The target is bacterial 5-hydroxyisourate hydrolase, an enzyme of uric acid breakdown. The site considered here spans several β-strands and neighbouring loops, with a mix of hydrophobic, polar and charged side chains.

Target sequence: MTTQTSVSTHILDTSTGRPAPGVPVTLSARGGGDWTVLGSSVTDADGRCRDLPPLPEGTGRVRLDFATEAYLTRDGAAPAFFPEVTVAFAVVPGEHYHVPLLLNPFGYSVYRGS

The starting design is a helical minibinder of 63 residues: QSLVEFVTQQFMALYRRNAKTKKRREEIMEAFDNTVDFLLEDGDATEEEVRNGKKEFKDFVSQ

Predicted structure:
């Protein structure tokens, strides 16, 4: 019986239709009423984080924190309206959760992918 | 609602708000095409969903 739950993410810049590399991402799990950081990663050239740590047994809620400011201001344009994006979601044991971020300067969308 | 349908709606809203110049219209149309093609490549959409989304967006921008 597999009880390990895992999370991955992918950031696509919808203003260009291209991946967003170099974005720090932090994964946290809720336990005992508090959030505990499990680990962090940085999106690769394809905009992916595939090396986030697996969730502790019994985890029911997780959070991804995307540090988007540096990416959104990379061209010296206006200040980032979304300097960070925080997404919490529920999980059940034994599933993989691919949770991409579609990001542009004026909005973002988060969804559960395949 | 499929993910492509969701993305298509988001791009139609973006186009409605921000497609004031020919350059801006072309940029949004290109970004839409790249985005739905990316979803297909990533396994989050089917070819039929992408085809339908592209047709819907094309019809929308042709109004």
């Amino acid at each position: 019986m597999t009880t390990q739950t895992s999370v991955s993410t992918h950031i696509l810049d919808t203003s260009t239709g291209r991946p967003a590399p170099g974005v720090p991402v932090t994964l946290s799990a809720r336990g005992g009423g508090d959030w505990t950081v499990l680990g962090s990663s940085v999106t690769d050239a394809d905009g992916r984080c595939r090396d986030l740590p697996p969730l502790p047994e019994g985890t029911g809620r997780v959070r991804l924190d995307f540090a988007t400011e540096a990416y959104l201001t990379r061209d010296g344009a206006a200040p980032a309206f979304f300097p960070e994006v925080t997404v919490a979601f529920a999980v059940v044991p034994g599933e993989h959760y691919h949770v991409p971020l579609l990001l542009n300067p004026f909005g973002y969308s988060v969804y559960r992918g395949s | 609602q499929s993910l492509v349908e969701f993305v298509t709606q988001q791009f139609m809203a973006l186009y409605r708000r921000n497609a004031k110049t020919k350059k801006r219209r072309e940029e949004i149309m290109e970004a839409f095409d790249n985005t739905v093609d990316f979803l297909l490549e990533d396994g989050d959409a089917t070819e039929e969903e992408v085809r339908n989304g592209k047709k819907e967006f094309k019809d929308f921008v042709s109004q």

All structures and binding effects described here are computed, and none is measured. The starting design has no reliable placement on the target. Each candidate is made from and compared with the baseline, meaning the best design so far, and all mutations are in the binder.

## Candidate 1

What happens with valine in place of Leu3, histidine in place of Phe38 and valine in place of Gly43?

Prediction: Binding is expected to stay about the same. Val3, in helix 1, rests against target Tyr111, and His38, in helix 2, meets target Leu12. The loop residue Val43 reaches target Tyr111 and Gly113. These contacts bring no clear advantage, so the starting design remains the baseline.

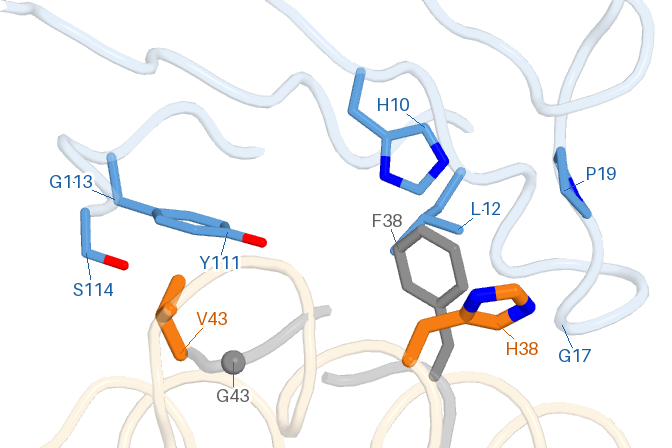
Histidine in place of Phe38 and valine in place of Gly43, with old side chains gray, new ones orange and target residues, including Leu12 and Tyr111, blue. The close-ups each come from a single predicted structure, whose polar contacts are dashed; the text counts only contacts that most of the models share.

## Candidate 2

How does the binder fare with histidine in place of Phe11 and glutamine in place of Ala31?

Prediction: The predicted effect is roughly neutral. Gln31, in helix 2, touches target Thr14 and hydrogen-bonds to target Asn104, while His11, in helix 1, finds no lasting partner. Neither mutation is kept.

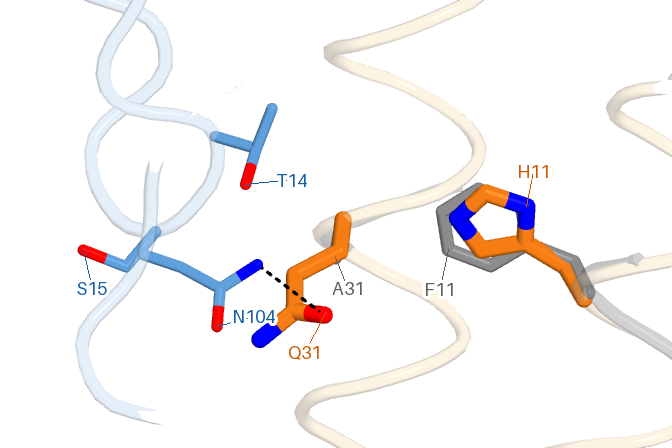
Glutamine in place of Ala31 and histidine in place of Phe11 with target Thr14, Ser15 and Asn104, the old binder overlaid on the new placement.

## Candidate 3

What follows from asparagine in place of Asp42 and threonine in place of Glu49?

Prediction: There is no appreciable predicted change. Helices 2 and 3 each lose a negative charge, but the binder still lacks a dependable placement, and the baseline stands.

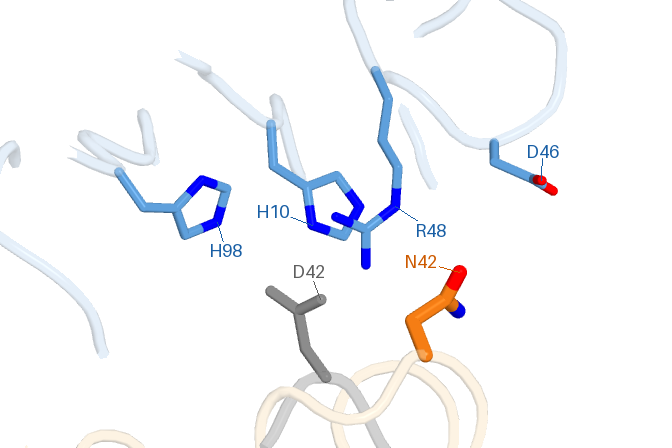
Asparagine in place of Asp42, with target His10, Asp46, Arg48 and His98.

## Candidate 4

What about proline in place of Leu3, isoleucine in place of Thr35 and histidine in place of Phe38?

Prediction: Modelled binding stays about level. Pro3 lies against target Tyr111. In helix 2, Ile35 meets target Leu12 and Gly17, and His38 meets target His10, Leu12 and Pro19. The contacts do not explain why this packing brings no benefit, and the mutations are dropped.

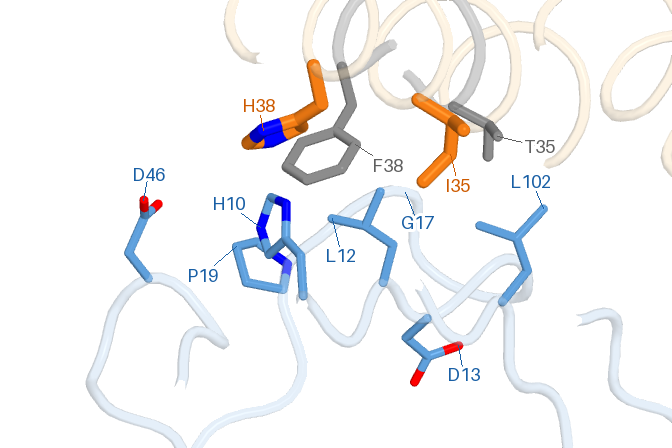
Histidine in place of Phe38 and isoleucine in place of Thr35, with target His10, Leu12, Gly17 and Pro19.

## Candidate 5

What is the effect of threonine in place of Ser2, tryptophan in place of Phe32 and tyrosine in place of Phe38?

Prediction: The predicted effect is positive, and this becomes the baseline. Tyr38 settles against target His10, Leu12 and Pro19 and hydrogen-bonds to target Asp46. Tyrosine keeps the aromatic ring and adds a hydroxyl, which plausibly suits a hydrophobic patch with a polar rim. Thr2 and Trp32 make no sustained target contact, although an indirect contribution cannot be excluded.

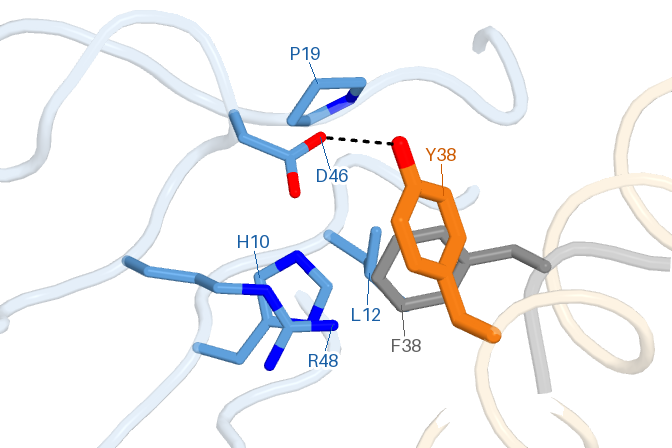
Tyrosine in place of Phe38, with target His10, Leu12, Pro19 and Asp46.

## Candidate 6

What comes of serine in place of Ala31, aspartate in place of Asn34 and phenylalanine in place of Tyr38?

Prediction: A large predicted loss follows, so the baseline is retained. There, these helix 2 positions contact target Thr16, Gly17 and the patch around Leu12, respectively. The candidate can no longer be placed reliably. Removing the hydroxyl that bonds to target Asp46 may matter, but so may the added polarity at position 31 or charge at 34.

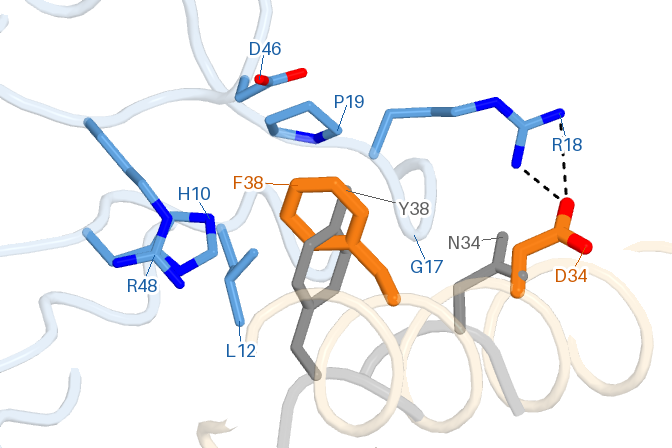
Phenylalanine in place of Tyr38 and aspartate in place of Asn34, with target Leu12, Gly17 and Asp46.

## Candidate 7

How does the interface respond to valine in place of Phe11 and isoleucine in place of Ala31?

Prediction: The modelled interface deteriorates. Phe11 leans on target Thr14, which the shorter valine only grazes. Ile31 spreads over target Ser15, Thr16 and Gly17, where alanine meets Thr16. Elsewhere, binder Gln10 switches its hydrogen bond from target Ser109 to Asn104, and binder Phe6 moves from target Tyr111 to Leu102, suggesting that the redistributed bulk shifts helix 1. Both mutations are discarded.

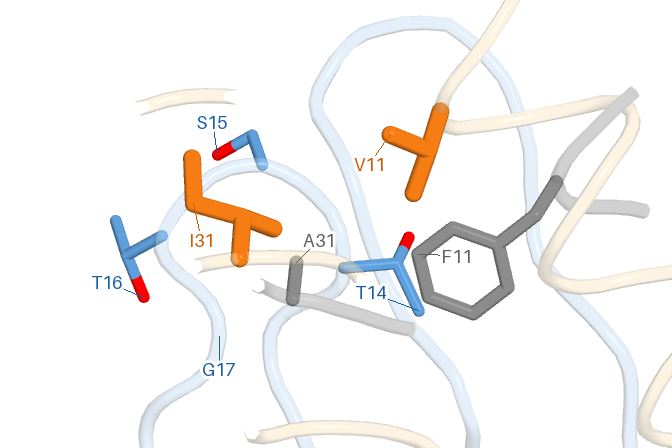
Isoleucine in place of Ala31 and valine in place of Phe11, with target Thr14 through Gly17.

## Candidate 8

What happens with glutamine in place of Leu14 and isoleucine in place of Thr35?

Prediction: The pair is predicted to boost binding and is carried forward. In helix 1, Gln14 trades leucine's contact with target Phe106 for a hydrogen bond to the backbone of target Thr14. Ile35 sits against target Leu12, Thr14 and Gly17, whereas threonine only skims the surface. Fuller hydrophobic packing and the new bond may together outweigh the lost contacts, including that of binder Gln10 with target Ser109.

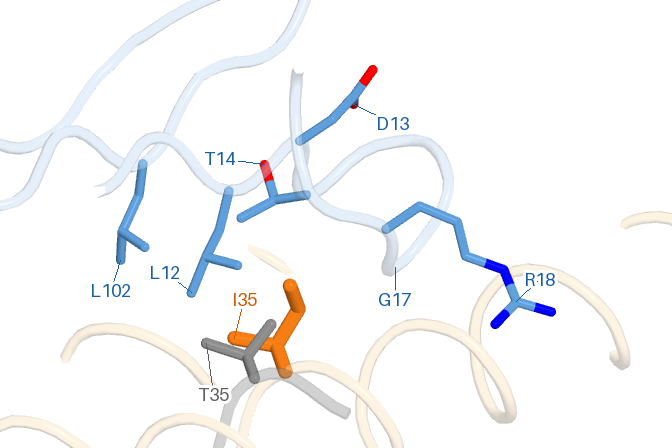
Isoleucine in place of Thr35, with target Leu12, Thr14 and Gly17.

## Candidate 9

What results from asparagine in place of Arg24, glutamine in place of Ala31 and tyrosine in place of Asn34?

Prediction: The predicted effect is strongly negative, and the baseline stays. Before mutation, Arg24 and Ala31 brush the target stretch from Thr14 to Gly17, and Asn34 rests on target Gly17. Afterwards, no trustworthy arrangement emerges. Larger side chains at 31 and 34 may crowd a place where helix 2 passes close to the target.

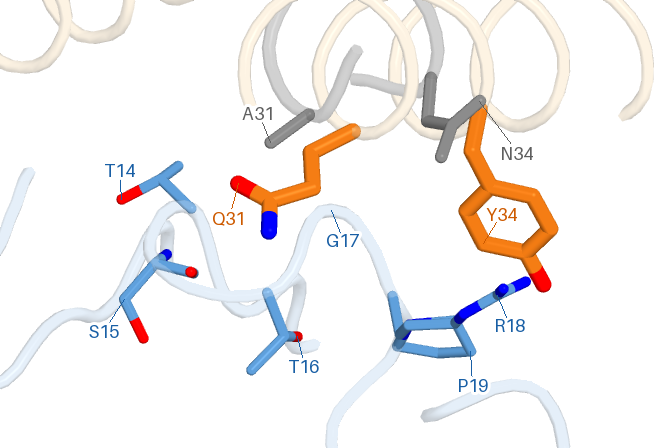
Glutamine in place of Ala31 and tyrosine in place of Asn34, with target Thr14 through Pro19.

## Candidate 10

What about tyrosine in place of Ile35, alanine in place of Tyr38 and glutamate in place of Asp42?

Prediction: These mutations are predicted to diminish binding sharply, and none is kept. In the baseline, Ile35 and Tyr38 share target Leu12, and Asp42 forms a salt bridge with target Arg48. The candidate has no reliable placement. Glutamate preserves the charge, so added bulk at 35 and the missing ring at 38 seem likelier causes, though neither is isolated.

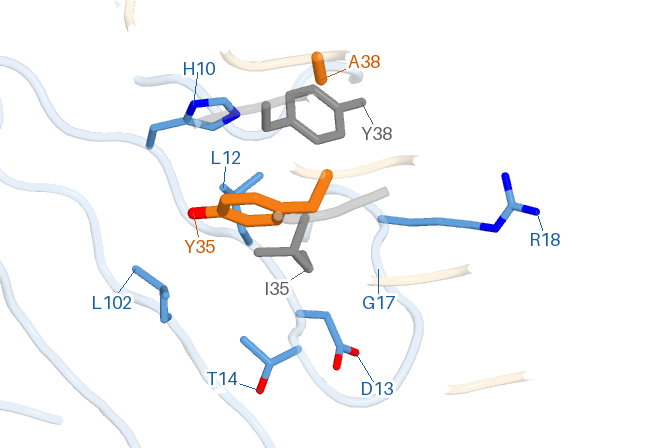
Tyrosine in place of Ile35 and alanine in place of Tyr38, with target His10, Leu12 and Gly17.

## Candidate 11

How does the binder fare with leucine in place of Tyr38 and tryptophan in place of Asp42?

Prediction: The result is a predicted loss. Trp42 takes over tyrosine's patch of target His10, Leu12 and Pro19, while Leu38 lies on target Arg18 and Pro19. The salt bridge from position 42 to target Arg48 disappears, as does binder Gln14's bond to the target backbone. Covering the patch apparently cannot make up for these polar contacts, and the baseline holds.

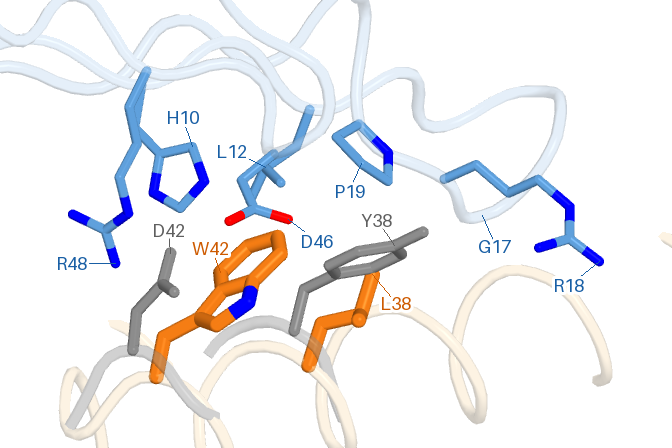
Tryptophan in place of Asp42 and leucine in place of Tyr38 with target His10, Pro19 and Arg48, the old binder overlaid on the new placement.

## Candidate 12

What follows from isoleucine in place of Leu3 and methionine in place of Phe57?

Prediction: The modelled interface improves, giving a new baseline. Ile3 contacts target Tyr111 as leucine does, and position 57, in helix 3, stays out of the interface. Binder Phe6 regains target Tyr111 and binder Gln10 regains its bond to target Ser109, while binder Ile35 leaves target Thr14. Either mutation might help by adjusting how helix 1 sits.

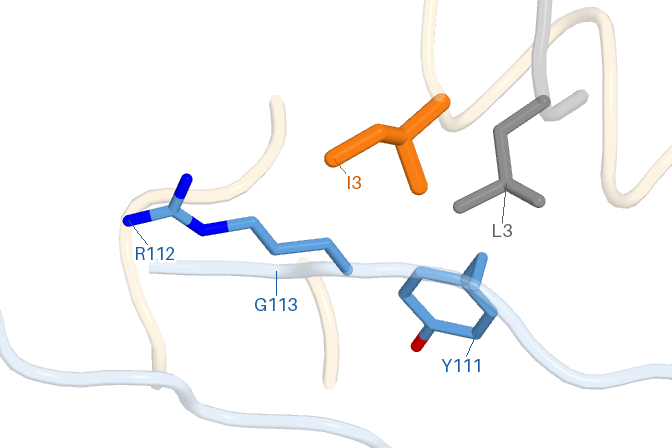
Isoleucine in place of Leu3, with target Tyr111, Arg112 and Gly113.

## Candidate 13

What is the effect of methionine in place of Phe6, threonine in place of Gln14 and phenylalanine in place of Ile35?

Prediction: The predicted loss is large, and the baseline is unchanged. Gln14 hydrogen-bonds to target Thr14 and Asn104, but its replacement scarcely reaches Asn104, probably because it is too short. Met6 keeps contact with target Tyr111 but not Ser109. Phe35 meets target Leu12, Thr14 and Leu102 while giving up Gly17. Any of these changes could contribute.

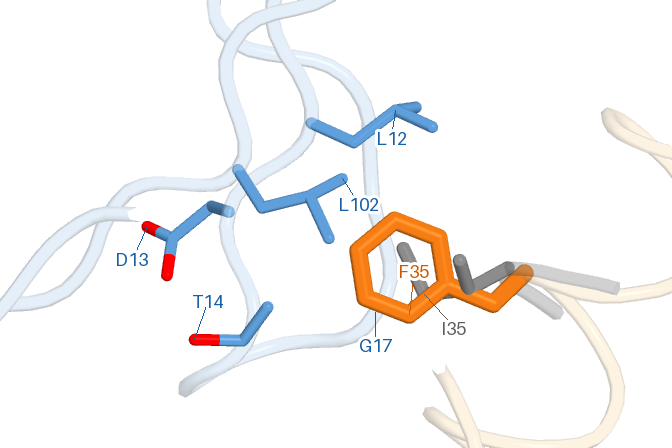
Phenylalanine in place of Ile35, with target Leu12, Thr14, Gly17 and Leu102.

## Candidate 14

What comes of threonine in place of Phe11 and arginine in place of Gln14?

Prediction: The modelled interface deteriorates severely. Thr11 loses phenylalanine's contact with target Thr14. Arg14 still bonds to that residue's backbone and touches target Ser15, but lacks glutamine's bonds to the side chains of target Thr14 and Asn104. Binder Tyr15 also loses its bond to the backbone of target Thr14. The hold on this loop appears to loosen, and neither mutation is adopted.

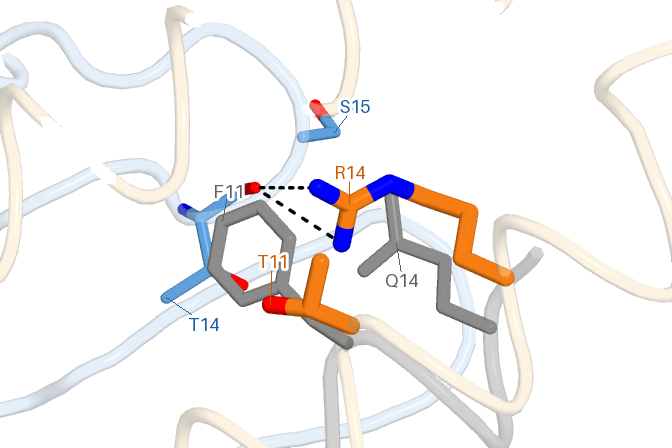
Arginine in place of Gln14 and threonine in place of Phe11 with target Thr14 and Ser15, the old binder overlaid on the new placement.

## Candidate 15

What happens with valine in place of Ile35 and alanine in place of Ser62?

Prediction: Computed binding is essentially unchanged, and the baseline stays. Val35 preserves isoleucine's contacts with target Leu12 and Gly17, suggesting that a slightly smaller branched hydrophobe also fits. Binder Ala31 and Asn34 pick up contacts with target Thr16. Position 62, in helix 3, has no regular target partner in either form.

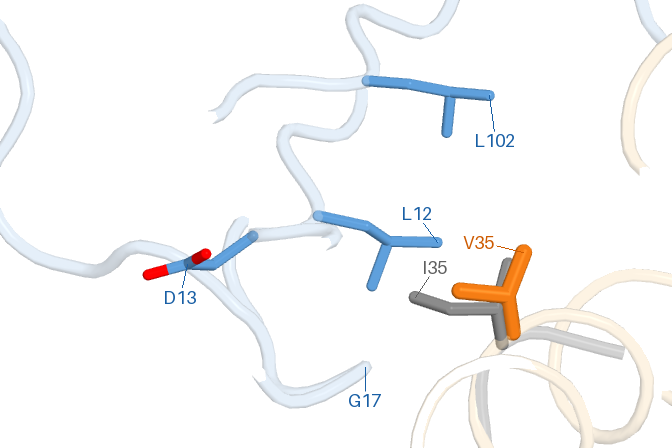
Valine in place of Ile35, with target Leu12 and Gly17.

## Candidate 16

What about glutamate in place of Asn18, arginine in place of Glu26 and alanine in place of Ser62?

Prediction: There is a predicted gain, and all three enter the baseline. These positions, in a loop, helix 2 and helix 3, make no persistent target contact before or after. Binder Gln14 adds a hydrogen bond to target Ser15, but the contacts do not show how the mutations bring this about.

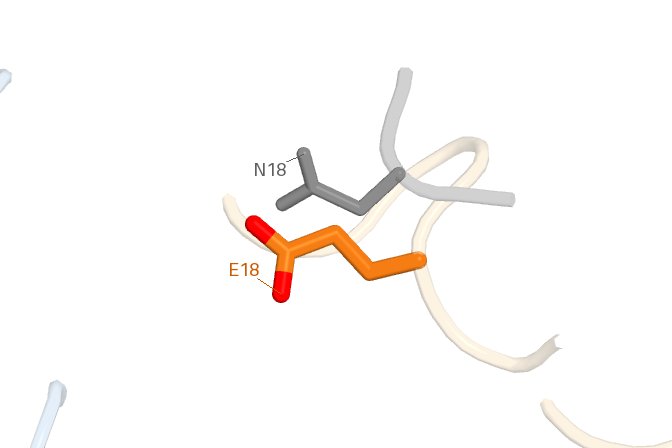
Glutamate in place of Asn18, with no target residue near enough to draw.

## Candidate 17

What results from histidine in place of Phe11, serine in place of Ala31 and arginine in place of Asp42?

Prediction: The combination is predicted to diminish binding greatly and is set aside. In the baseline, Phe11 presses on target Thr14, Ala31 skims the same loop, and Asp42 pairs with target Arg48. The candidate cannot be positioned with confidence. Arg42 would be expected to repel target Arg48, though greater polarity at 11 and 31 may also play a part.

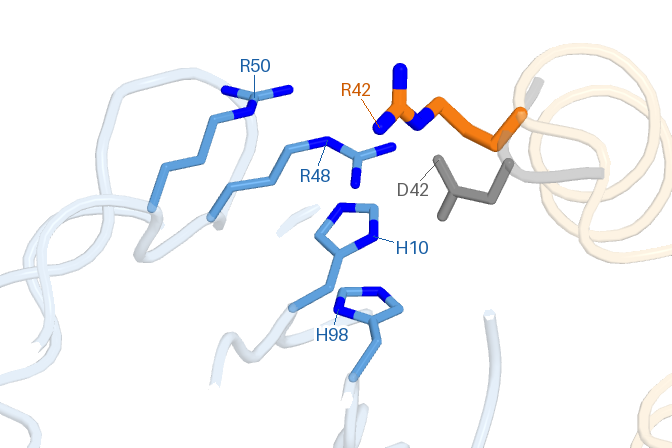
Arginine in place of Asp42 with target Arg48, Arg50 and His98, the candidate overlaid on the earlier design's placement.

## Candidate 18

How does the interface respond to phenylalanine in place of Tyr15 and proline in place of Arg24?

Prediction: The predicted effect is negative, so the baseline stands. Tyr15, in helix 1, hydrogen-bonds to the target backbone at Thr14 and Ser15, while phenylalanine lacks the hydroxyl and holds no contact. Binder Gln14 loses its bond to target Ser15, although binder Lys23 gains one to that residue's backbone. Position 24 stays off the target, but proline could disturb helix 2.

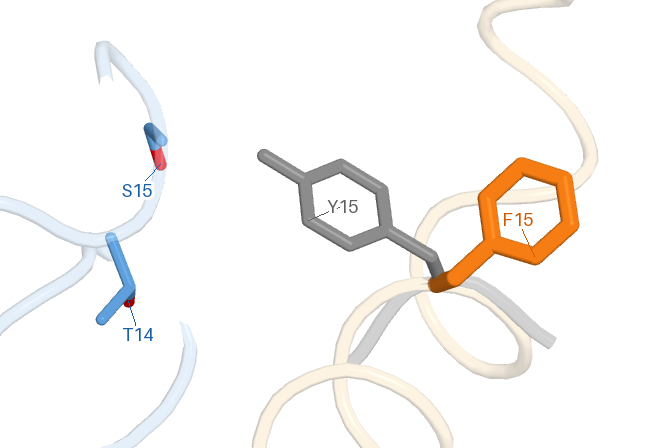
Phenylalanine in place of Tyr15, with target Thr14 and Ser15.

## Candidate 19

What follows from leucine in place of Asp33 and isoleucine in place of Leu39?

Prediction: Together they are predicted to boost binding, and both are kept. In helix 2, position 33 remains outside the interface, and Ile39 touches target Tyr111 more lightly than leucine does. Binder Asp42 gains a hydrogen bond to target His98, and binder Asp44 meets target Ser114. Binder Glu41 no longer sits close to the like charge of target Asp46. These shifts may outweigh the loss of binder Tyr38's packing and hydrogen bond with Asp46.

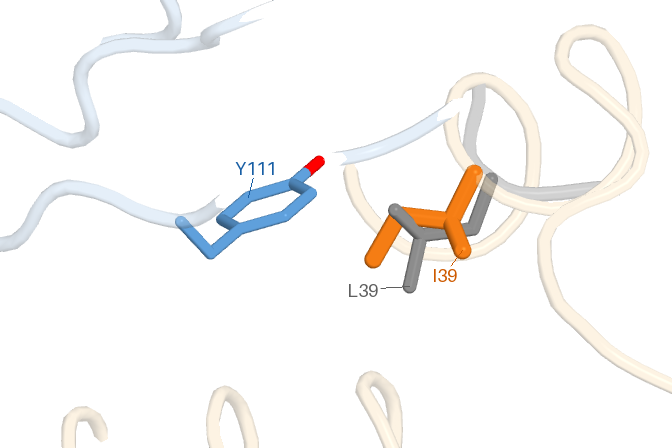
Isoleucine in place of Leu39, with target Tyr111.

## The resulting design

Candidate 19 is the best design overall: QTIVEFVTQQFMAQYRREAKTKKRRREIMEAWLNIVDYILEDGDATEEEVRNGKKEMKDFVAQ

It carries the mutations of candidates 5, 8, 12, 16 and 19. The predicted gain over the start is large, and the interface is modelled with confidence.

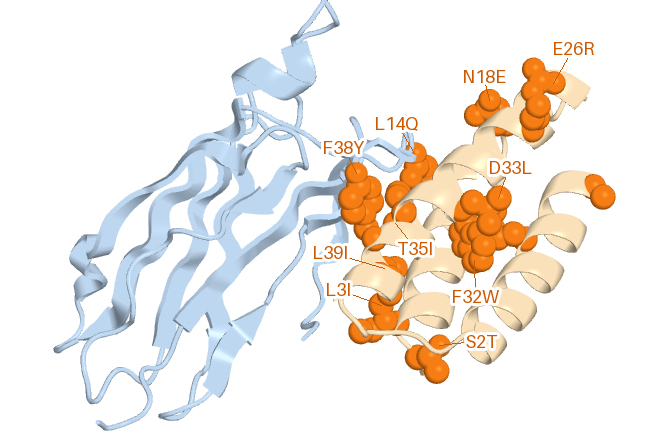
The whole final complex, with the target pale blue, the binder pale orange and side chains that differ from the start as orange spheres.

## What the predictions favor

Every candidate combines mutations, so preferences at single positions are inferences. On helix 1, the predictions favor hydrophobic Ile3 and Phe6 against target Tyr111, and Gln10 bonding to target Ser109. The target loop around Thr14 appears to suit a large nonpolar ring at binder position 11, a tyrosine hydroxyl at 15, and a glutamine at 14 whose amide also reaches target Asn104.

On helix 2, they favor compact Ala31 and Asn34, isoleucine or valine at 35 against target Leu12, and tyrosine at 38 over target His10, Leu12 and Pro19, even without a bond to target Asp46. Acidic residues complete the interface, with binder Glu41 and Asp42 pairing with target Arg48, and Asp44, in the following loop, bonding to target Ser114.

The predictions argue against aromatic bulk at binder position 35, larger residues at 31 and 34, smaller or more polar ones at 11, and replacing Gln14, Tyr15 or Tyr38. Opposite target Arg48, they favor keeping Asp42 and avoiding a bulky or positively charged side chain.